# Computed redesign of a minibinder against thymidylate kinase

The target was thymidylate kinase from the Parcubacteria group, and the binder was a 79-residue minibinder. All structures and binding outcomes described here came from a prediction model; none was measured.

Target sequence: MNRGLFIVFEGGEGSGKSHHSRVIADRLSAAGHALTHTHEPGGTELGHQIRKIILAESDFLLNPRAELLLFLADRAQHVEQIIVPALAAGQIVICDRFSGSTIAYQIGARRLPDPQMIIKMDTYARGGLTPDLVIYLDIDPKVGLGRKKQGGQELNRLDHESLQFHQRVRESFLKQVDENESWISVSTDGPGDLNSDKILEVINSKLSL

Starting binder sequence: MSELIERAAETAREFKEAVAANGGKASKEAFELYKKYLRLVREADEEGDDDLFAELLEEYFLFRASPAWDGVKNKDDLV

## E to D at position 58, L to E at 62, N to S at 74

The first step made two replacements in the binder's third helix, E to D at position 58 and L to E at position 62, and one in its C-terminal loop, N to S at position 74. Predicted affinity rose, and all three were carried forward as the new baseline. E58 had paired with target R97 while sitting close to the like charge of target E13. D58 kept the salt bridge and added a hydrogen bond to target Y105. L62 had packed on target S162 and F165; E62 still did, and also hydrogen-bonded to S162 and H166. S74 stayed against target F60, as N74 had. A polar side chain probably suited S162 and H166 better than leucine, though the three replacements were not separated.

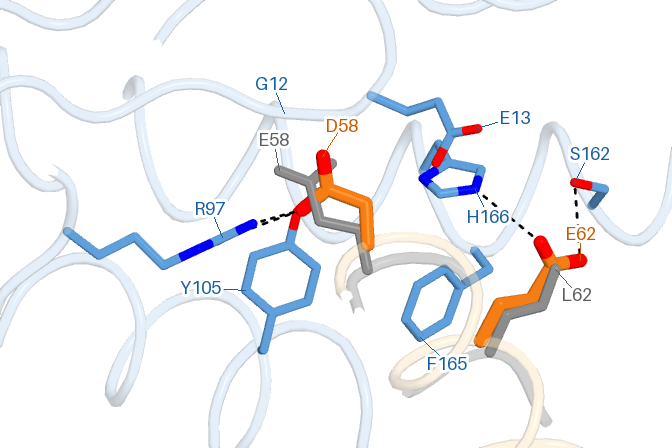
Close-up of E to D at position 58 and L to E at position 62, with target residues including E13, R97, Y105, S162 and H166; old side chains are gray, new ones orange and the target's blue. Here and below, any dashes link polar atoms that lie close in one sampled model; the text counts only contacts that most of the models share.

## A to Q at position 20, K to T at 35, F to M at 61, R to K at 64

This step placed Q for A at position 20 in the first helix, T for K at position 35 in the second, and M for F at position 61 and K for R at position 64 in the third. Predicted affinity was essentially unchanged, so the baseline stood. Q20 made no steady contact with the target. T35 still packed on target E57 but lost K35's salt bridge with D59. M61 kept F61's packing on F71 and Y105 and reached R110. K64 held on to the salt bridge with target E67 and the hydrogen bond to the backbone of L62, but no longer packed on L62. Keeping a positive charge opposite E67 may be why the change at 64 was tolerated.

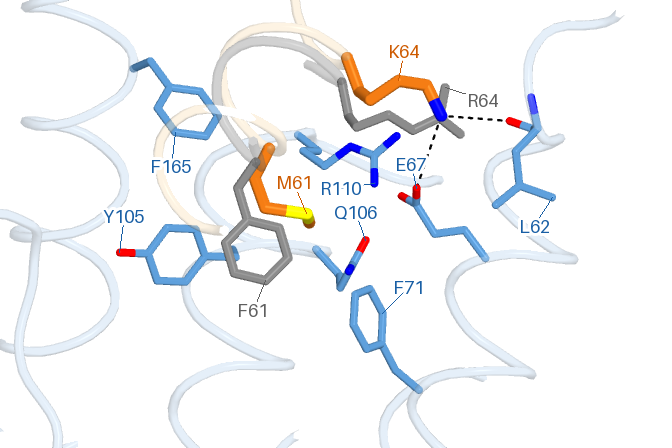
Close-up of R to K at position 64 and F to M at position 61, with target residues including L62, E67, F71, Y105 and R110.

## F to Y at position 53, R to F at 64, K to F at 75

Three replacements were made here: F to Y at position 53 and R to F at position 64, both in the third helix, and K to F at position 75 in the C-terminal loop. Predicted affinity fell by a large margin, and the baseline was kept. In that baseline, F53 packed on target R51 and L55, R64 paired with E67, and K75 formed a backbone-to-backbone hydrogen bond with D59. The model produced no pose of the variant reliable enough to interpret, so its contacts cannot explain the fall or assign it to one residue.

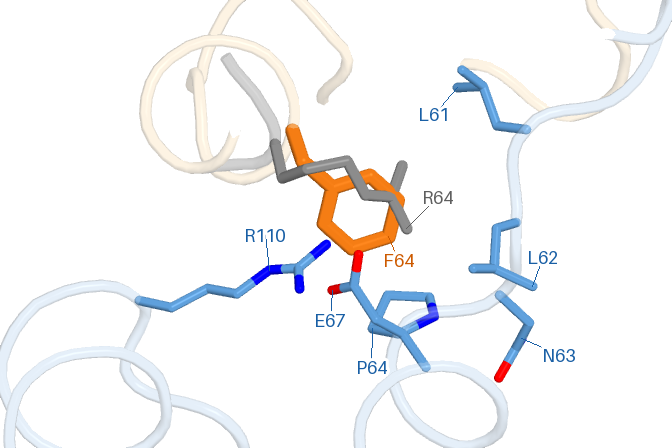
Close-up of R to F at position 64, with the variant laid onto the earlier design's pose, and target residues including L62, E67 and R110.

## K to R at position 35, F to S at 53, Y to L at 60, K to Y at 75

The next combination was K to R at position 35, F to S at position 53, Y to L at position 60 and K to Y at position 75. It lowered predicted affinity, and none of the four was kept. R35 paired with target E57 instead of D59. S53 exchanged F53's packing on R51 and L55 for a hydrogen bond to R51. Y60 had packed on I54, L55 and E67 and hydrogen-bonded to E67; L60 retained only slight contact with L55. Y75 lost the backbone pairing with D59. Leucine cannot make the tyrosine's hydrogen bond to E67, which may have contributed, but the effects were not isolated.

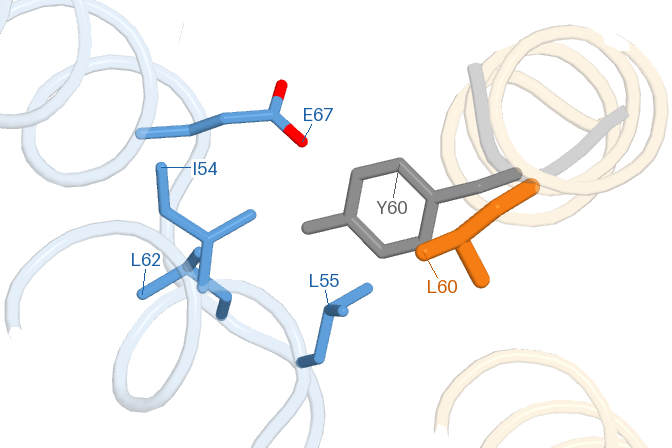
Close-up of Y to L at position 60, with target residues I54, L55, L62 and E67.

## F to Y at position 31, Y to F at 34, D to N at 58, E to L at 59

Two replacements fell in the second helix, F to Y at position 31 and Y to F at position 34, and two in the third, D to N at position 58 and E to L at position 59. Predicted affinity fell, leaving the baseline in place. Y31 gave up packing on target D59 and L61 for a hydrogen bond to the backbone of S58, and F34 lost Y34's contact with L61. N58 kept its hydrogen bond to Y105 but met R97 through a hydrogen bond rather than a salt bridge. L59 packed on E13, where E59 had faced a like charge, but gave up a salt bridge with K148. Asparagine's lack of charge opposite R97 is one plausible reason for the fall.

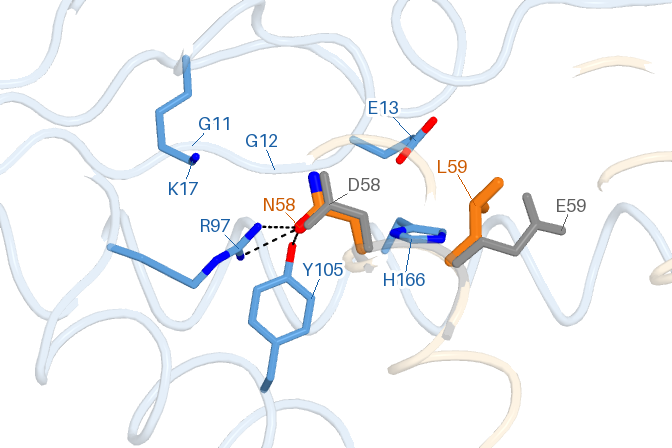
Close-up of D to N at position 58 and E to L at position 59, with target residues including E13, K17, R97 and Y105.

## K to R at position 35, D to E at 50, A to D at 54

Position 35 changed from K to R again, now alongside D to E at position 50 and A to D at position 54, near the start of the third helix. Predicted affinity rose, and the three replacements joined the baseline. R35 preserved K35's contacts with target E57 and D59. E50 hydrogen-bonded to H39, which D50 had only grazed, and formed a salt bridge with R51. A54 had offered little to the target; D54 formed salt bridges with K17 and R97, and its backbone hydrogen-bonded to R97. The new negative charge beside two positive target residues probably helped, although its share was not isolated.

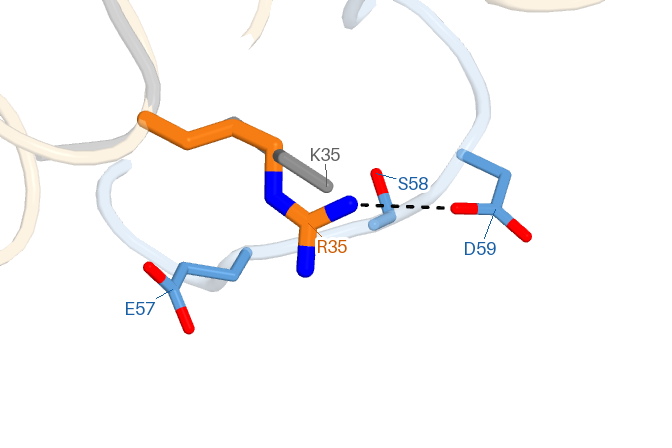
Close-up of K to R at position 35, with target residues E57, S58 and D59.

## A to I at position 9, A to R at 12, Y to F at 37

This step put I for A at position 9 and R for A at position 12, both in the first helix, and F for Y at position 37 in the second. Predicted affinity stayed about level, and the baseline was retained. Neither alanine had touched the target steadily. I9 came only marginally near target K148 and K149, and R12 only marginally near S162. Position 37 made no steady contact before or after. With so little new contact, a flat outcome is unsurprising.

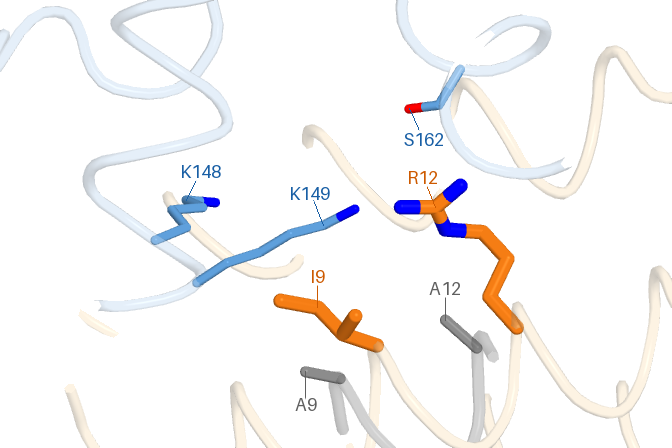
Close-up of A to I at position 9 and A to R at position 12, with target residues K148, K149 and S162.

## V to L at position 41, D to Y at 54, L to Y at 57

The replacements were V to L at position 41 in the second helix, and D to Y at position 54 and L to Y at position 57 in the third. Predicted affinity fell, so the baseline did not move. L41 packed on target L55 just as V41 had. Y54 packed on H39, E40 and P41 and hydrogen-bonded to R51, but D54's salt bridges with K17 and R97 were gone. Y57 kept contact with P41 and exchanged R97 for F71. The lost charge at 54 is a likely contributor, since the tyrosine gained packing and the design still fared worse.

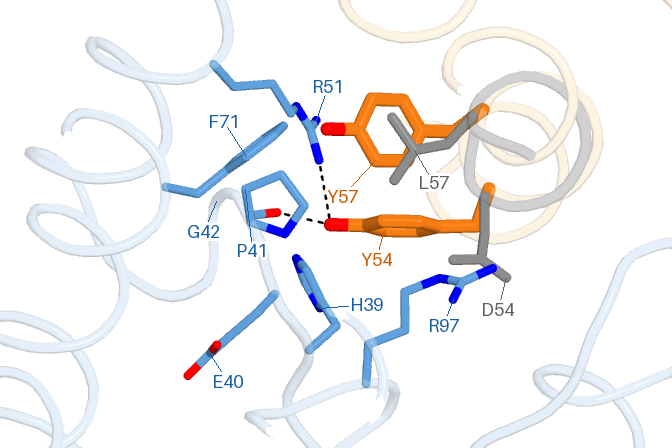
Close-up of D to Y at position 54 and L to Y at position 57, with target residues including H39, E40, P41, R51, F71 and R97.

## R to N at position 35, E to T at 62, R to Y at 64

Here R became N at position 35, E became T at position 62 and R became Y at position 64. The drop in predicted affinity was large, and the baseline was kept. N35 still packed on target E57 and hydrogen-bonded to the backbone of S58, but its salt bridge with D59 was lost. T62 packed on S162 without E62's hydrogen bonds to S162 and H166. Y64 packed on L62, E67 and R110, yet could not replace the salt bridge with E67. Losing charged or polar partners at all three positions may explain the result, but no single one can be blamed.

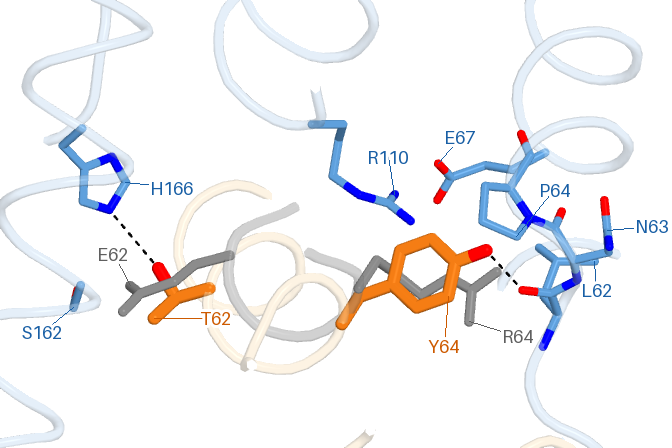
Close-up of R to Y at position 64 and E to T at position 62, with target residues including L62, E67, R110, S162 and H166.

## R to N at position 64, S to Q at 74, K to R at 75

Position 64 was altered again, from R to N, together with S to Q at position 74 and K to R at position 75 in the C-terminal loop. Predicted affinity fell, and the baseline remained. N64 hydrogen-bonded to target E67 and kept its own backbone's hydrogen bond to R110, but lost the salt bridge and the packing on L62 and E67. Q74 still lay against F60. R75 kept the backbone pairing with D59 without K75's packing there. Asparagine is shorter than arginine and uncharged, which probably weakened the hold on E67.

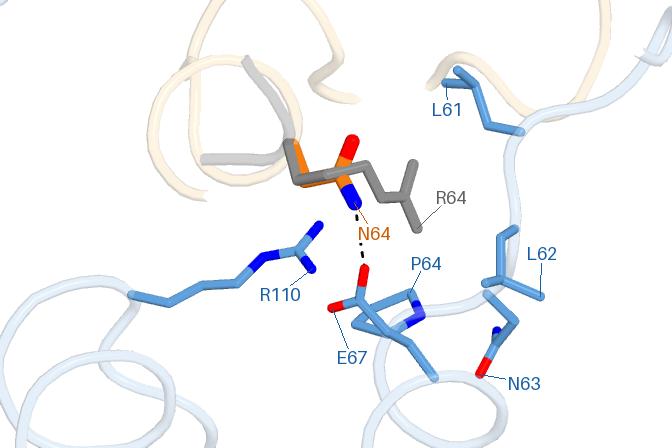
Close-up of R to N at position 64, with target residues including L62, N63, E67 and R110.

## F to Y at position 53, D to A at 54, K to F at 73, K to E at 75

This step combined F to Y at position 53, D to A at position 54, K to F at position 73 and K to E at position 75. Predicted affinity fell heavily, and the baseline was unchanged. The residues replaced had packed on target R51 and L55 (F53), paired with K17 and R97 (D54), and formed backbone hydrogen bonds with L61 (K73) and D59 (K75). Once more the variant's modelled pose was too uncertain to read, so the contacts leave the cause open. E75 would bring a negative charge towards D59, a possible but untested handicap.

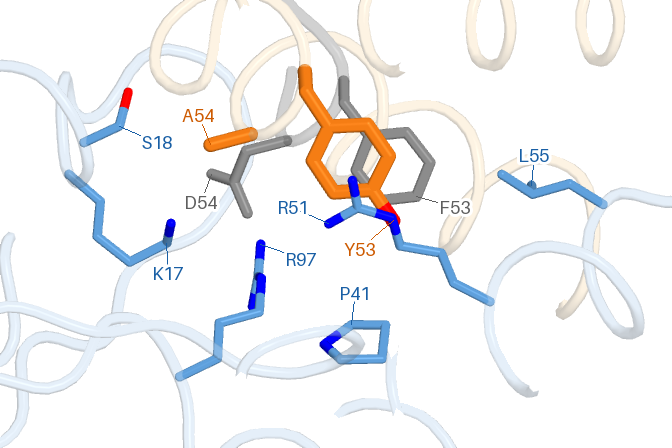
Close-up of F to Y at position 53 and D to A at position 54, with target residues including K17, R51, L55 and R97.

## E to L at position 17, L to Y at 38, D to W at 54

One replacement fell in each helix: E to L at position 17, L to Y at position 38 and D to W at position 54. Predicted affinity dropped sharply, and the baseline held. L17 packed on target L158, which E17 had barely reached, and Y38 still packed on L55. W54 covered H39, E40, P41 and R97 but lost the salt bridges with K17 and R97. As with tyrosine at this position, aromatic packing apparently did not make up for the missing negative charge, though the other two replacements may also have mattered.

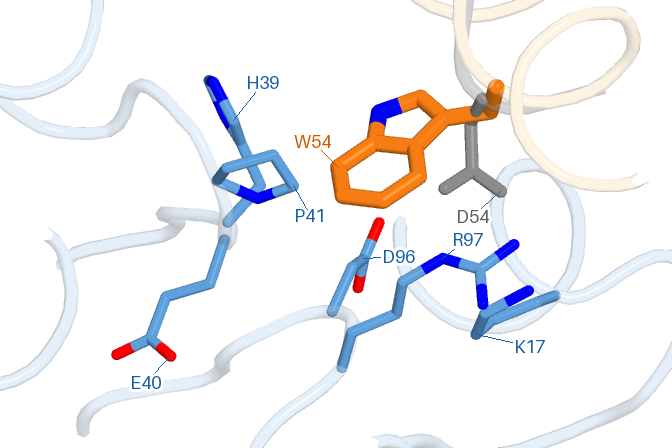
Close-up of D to W at position 54, with target residues including K17, H39, E40, P41 and R97.

## D to T at position 51, Y to M at 60, R to A at 64

All three replacements lay in the third helix: D to T at position 51, Y to M at position 60 and R to A at position 64. Predicted affinity fell, and the baseline was retained. T51 packed on target S18 and hydrogen-bonded to R22, where D51 had formed a salt bridge. M60 only grazed L55 and E67, losing the hydrogen bond to E67. A64 kept its backbone's hydrogen bond to R110 but none of the arginine's side-chain contacts. Two of the three changes weakened the grip on E67, a reasonable explanation for the loss.

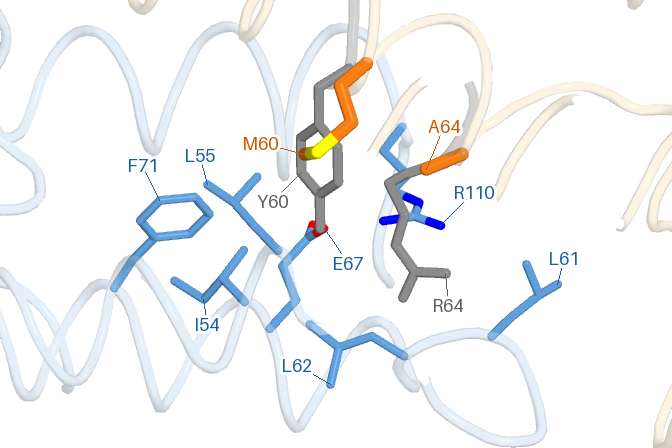
Close-up of R to A at position 64 and Y to M at position 60, with target residues including I54, L55, L62, E67 and R110.

## D to E at position 45, D to E at 54, L to I at 57

Two aspartates were lengthened to glutamate, at position 45 in the second helix and position 54 in the third, and L became I at position 57. Predicted affinity fell, so the baseline stayed. E45 kept the hydrogen bond to target H48 and the salt bridge with R51. E54 kept its salt bridges with K17 and R97 but lost the backbone hydrogen bond to R97. I57 no longer packed on P41 and barely met R97. Since the charges survived, side-chain size and shape are the likelier issue, but the contacts do not settle which position was responsible.

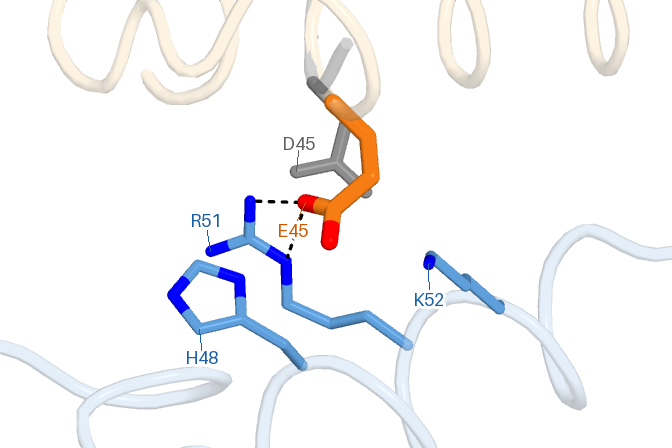
Close-up of D to E at position 45, with target residues H48, R51 and K52.

## A to I at position 9, A to R at 12, D to E at 51, E to I at 59

The first-helix replacements A to I at position 9 and A to R at position 12 returned, joined by D to E at position 51 and E to I at position 59 in the third helix. Predicted affinity rose, and all four entered the baseline. R12 now formed a salt bridge with target E13. E51 kept the salt bridge with R22 and packed on S18 and H19, giving up a hydrogen bond to S18. I59 packed on E13, relieving the like charge that E59 had held there. I9 made only slight contact with K148. Less negative charge crowding E13 probably helped; because positions 9 and 12 had earlier changed without benefit, 51, 59 or the combination seems important.

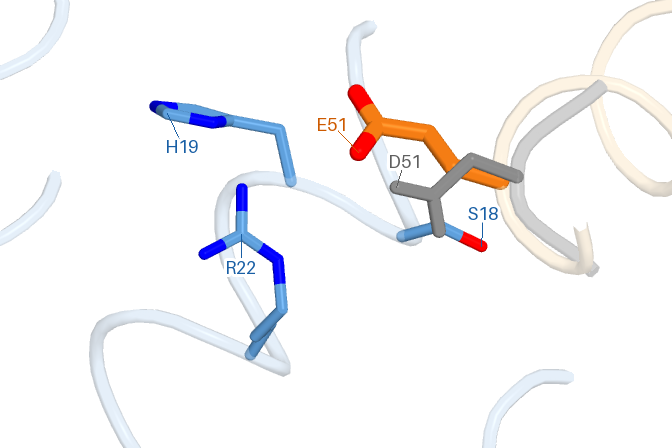
Close-up of D to E at position 51, with target residues S18, H19 and R22.

## R to Y at position 13, R to T at 35, F to L at 53

This step tried Y for R at position 13, T for R at position 35 and L for F at position 53. Predicted affinity was about the same, and the baseline was not replaced. Y13 packed on target L158, whereas R13 had barely met K149. T35 kept packing on E57 but lost the salt bridges with E57 and D59. L53 still packed on R51 without F53's contact with L55. Gains and losses may have offset one another; the contacts cannot show that they did.

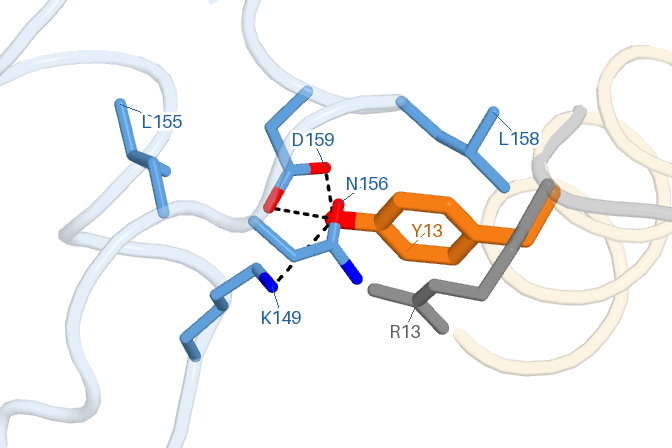
Close-up of R to Y at position 13, with target residues including K149, L155 and L158.

## R to P at position 35, R to Y at 42, S to R at 74

The replacements were R to P at position 35 and R to Y at position 42, both in the second helix, and S to R at position 74 in the loop. Predicted affinity fell by a wide margin, and the baseline was kept. P35 packed on target E57 but lost the salt bridges with E57 and D59. R42 had packed on L55 and paired with E57; Y42 only skimmed K52 and L55. R74 remained against F60. Threonine at 35 had been tolerated without a charge, so proline's poor fit within a helix, or the lost charge at 42, is a likelier cause.

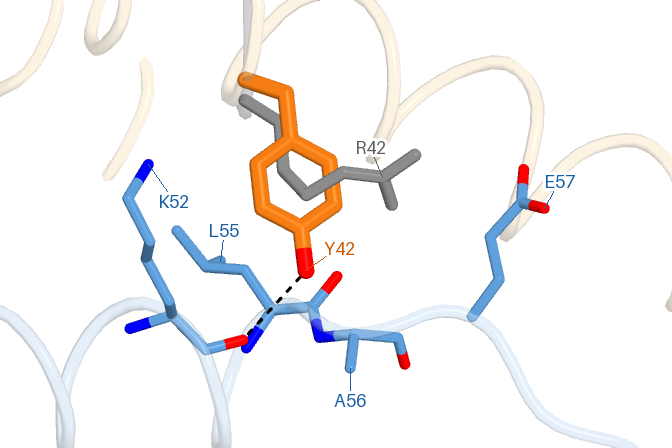
Close-up of R to Y at position 42, with target residues K52, L55, A56 and E57.

## F to W at position 31, V to I at 41, F to W at 61

Two phenylalanines became tryptophan, at position 31 in the second helix and position 61 in the third, while V became I at position 41. Predicted affinity was practically unchanged, and the baseline stood. W31 extended its packing from target D59 to F60 and L61. I41 packed on L55 as before. W61 kept F71 and Y105 and added E67 and Q106. The wider contact brought no predicted gain, and the contacts do not say why.

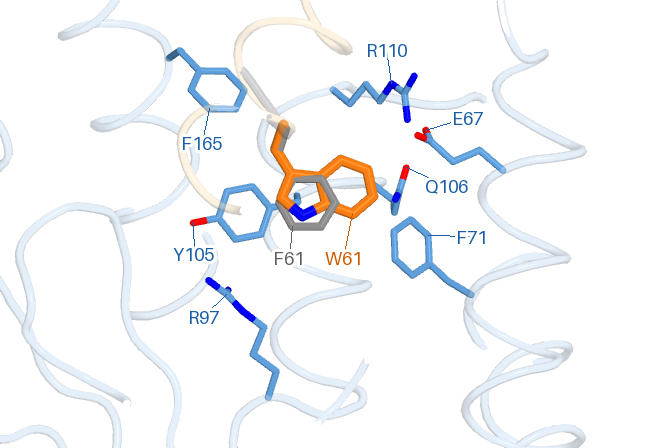
Close-up of F to W at position 61, with target residues including E67, F71, Y105 and Q106.

## The best design

The best design was the baseline set by the step that changed positions 9, 12, 51 and 59. It carried ten replacements relative to the start, and its predicted affinity was far higher.

Final binder sequence: MSELIERAIETRREFKEAVAANGGKASKEAFELYRKYLRLVREADEEGDEELFDELLDIYFEFRASPAWDGVKSKDDLV

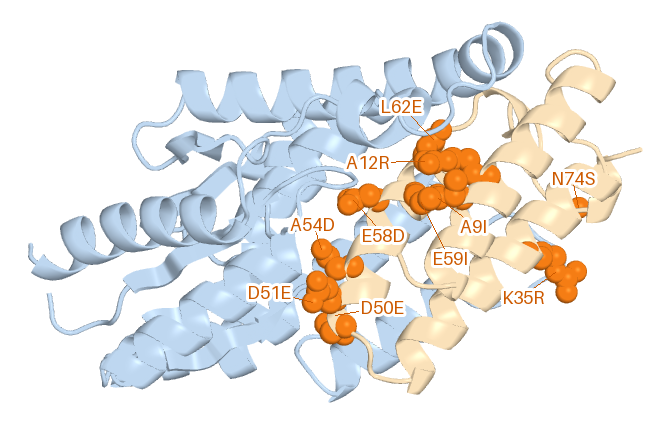
The whole final complex, with the target in pale blue, the binder in pale orange and the side chains that differ from the start as orange spheres.

## What this target wants from a binder

The predictions favor a third helix rich in well-placed charge. Aspartate at 54 and 58 faces target K17 and R97; every alternative tried at 54 after aspartate arrived, and asparagine at 58, accompanied a fall. Glutamate at 50 and 51 suits H39, R51 and R22, while glutamate at 62 suits S162 and H166. Near target E13, the favored set has isoleucine at 59 and arginine at 12 in place of further negative charge.

Position 64 wants a positive side chain opposite E67: lysine was tolerated, while phenylalanine, tyrosine, asparagine and alanine all came with falls. Tyrosine at 60 serves the same glutamate and packs on I54 and L55; leucine and methionine there accompanied losses. Position 53 favors an apolar side chain, with leucine tolerated but serine and tyrosine not favored. Leucine is preferred at 57, whereas 61 accepts methionine or tryptophan.

In the second helix, arginine at 42 matches E57 and L55. Position 35 is more forgiving, since threonine was tolerated twice, but asparagine and proline came with large falls. In the loop, lysine at 75 is the safest choice, as all four alternatives accompanied falls.

The main things to avoid are removing charge opposite E67, K17 or R97, and expecting aromatic bulk to replace it. Most replacements were tested in groups, so these preferences are computed tendencies, not proven effects of single residues.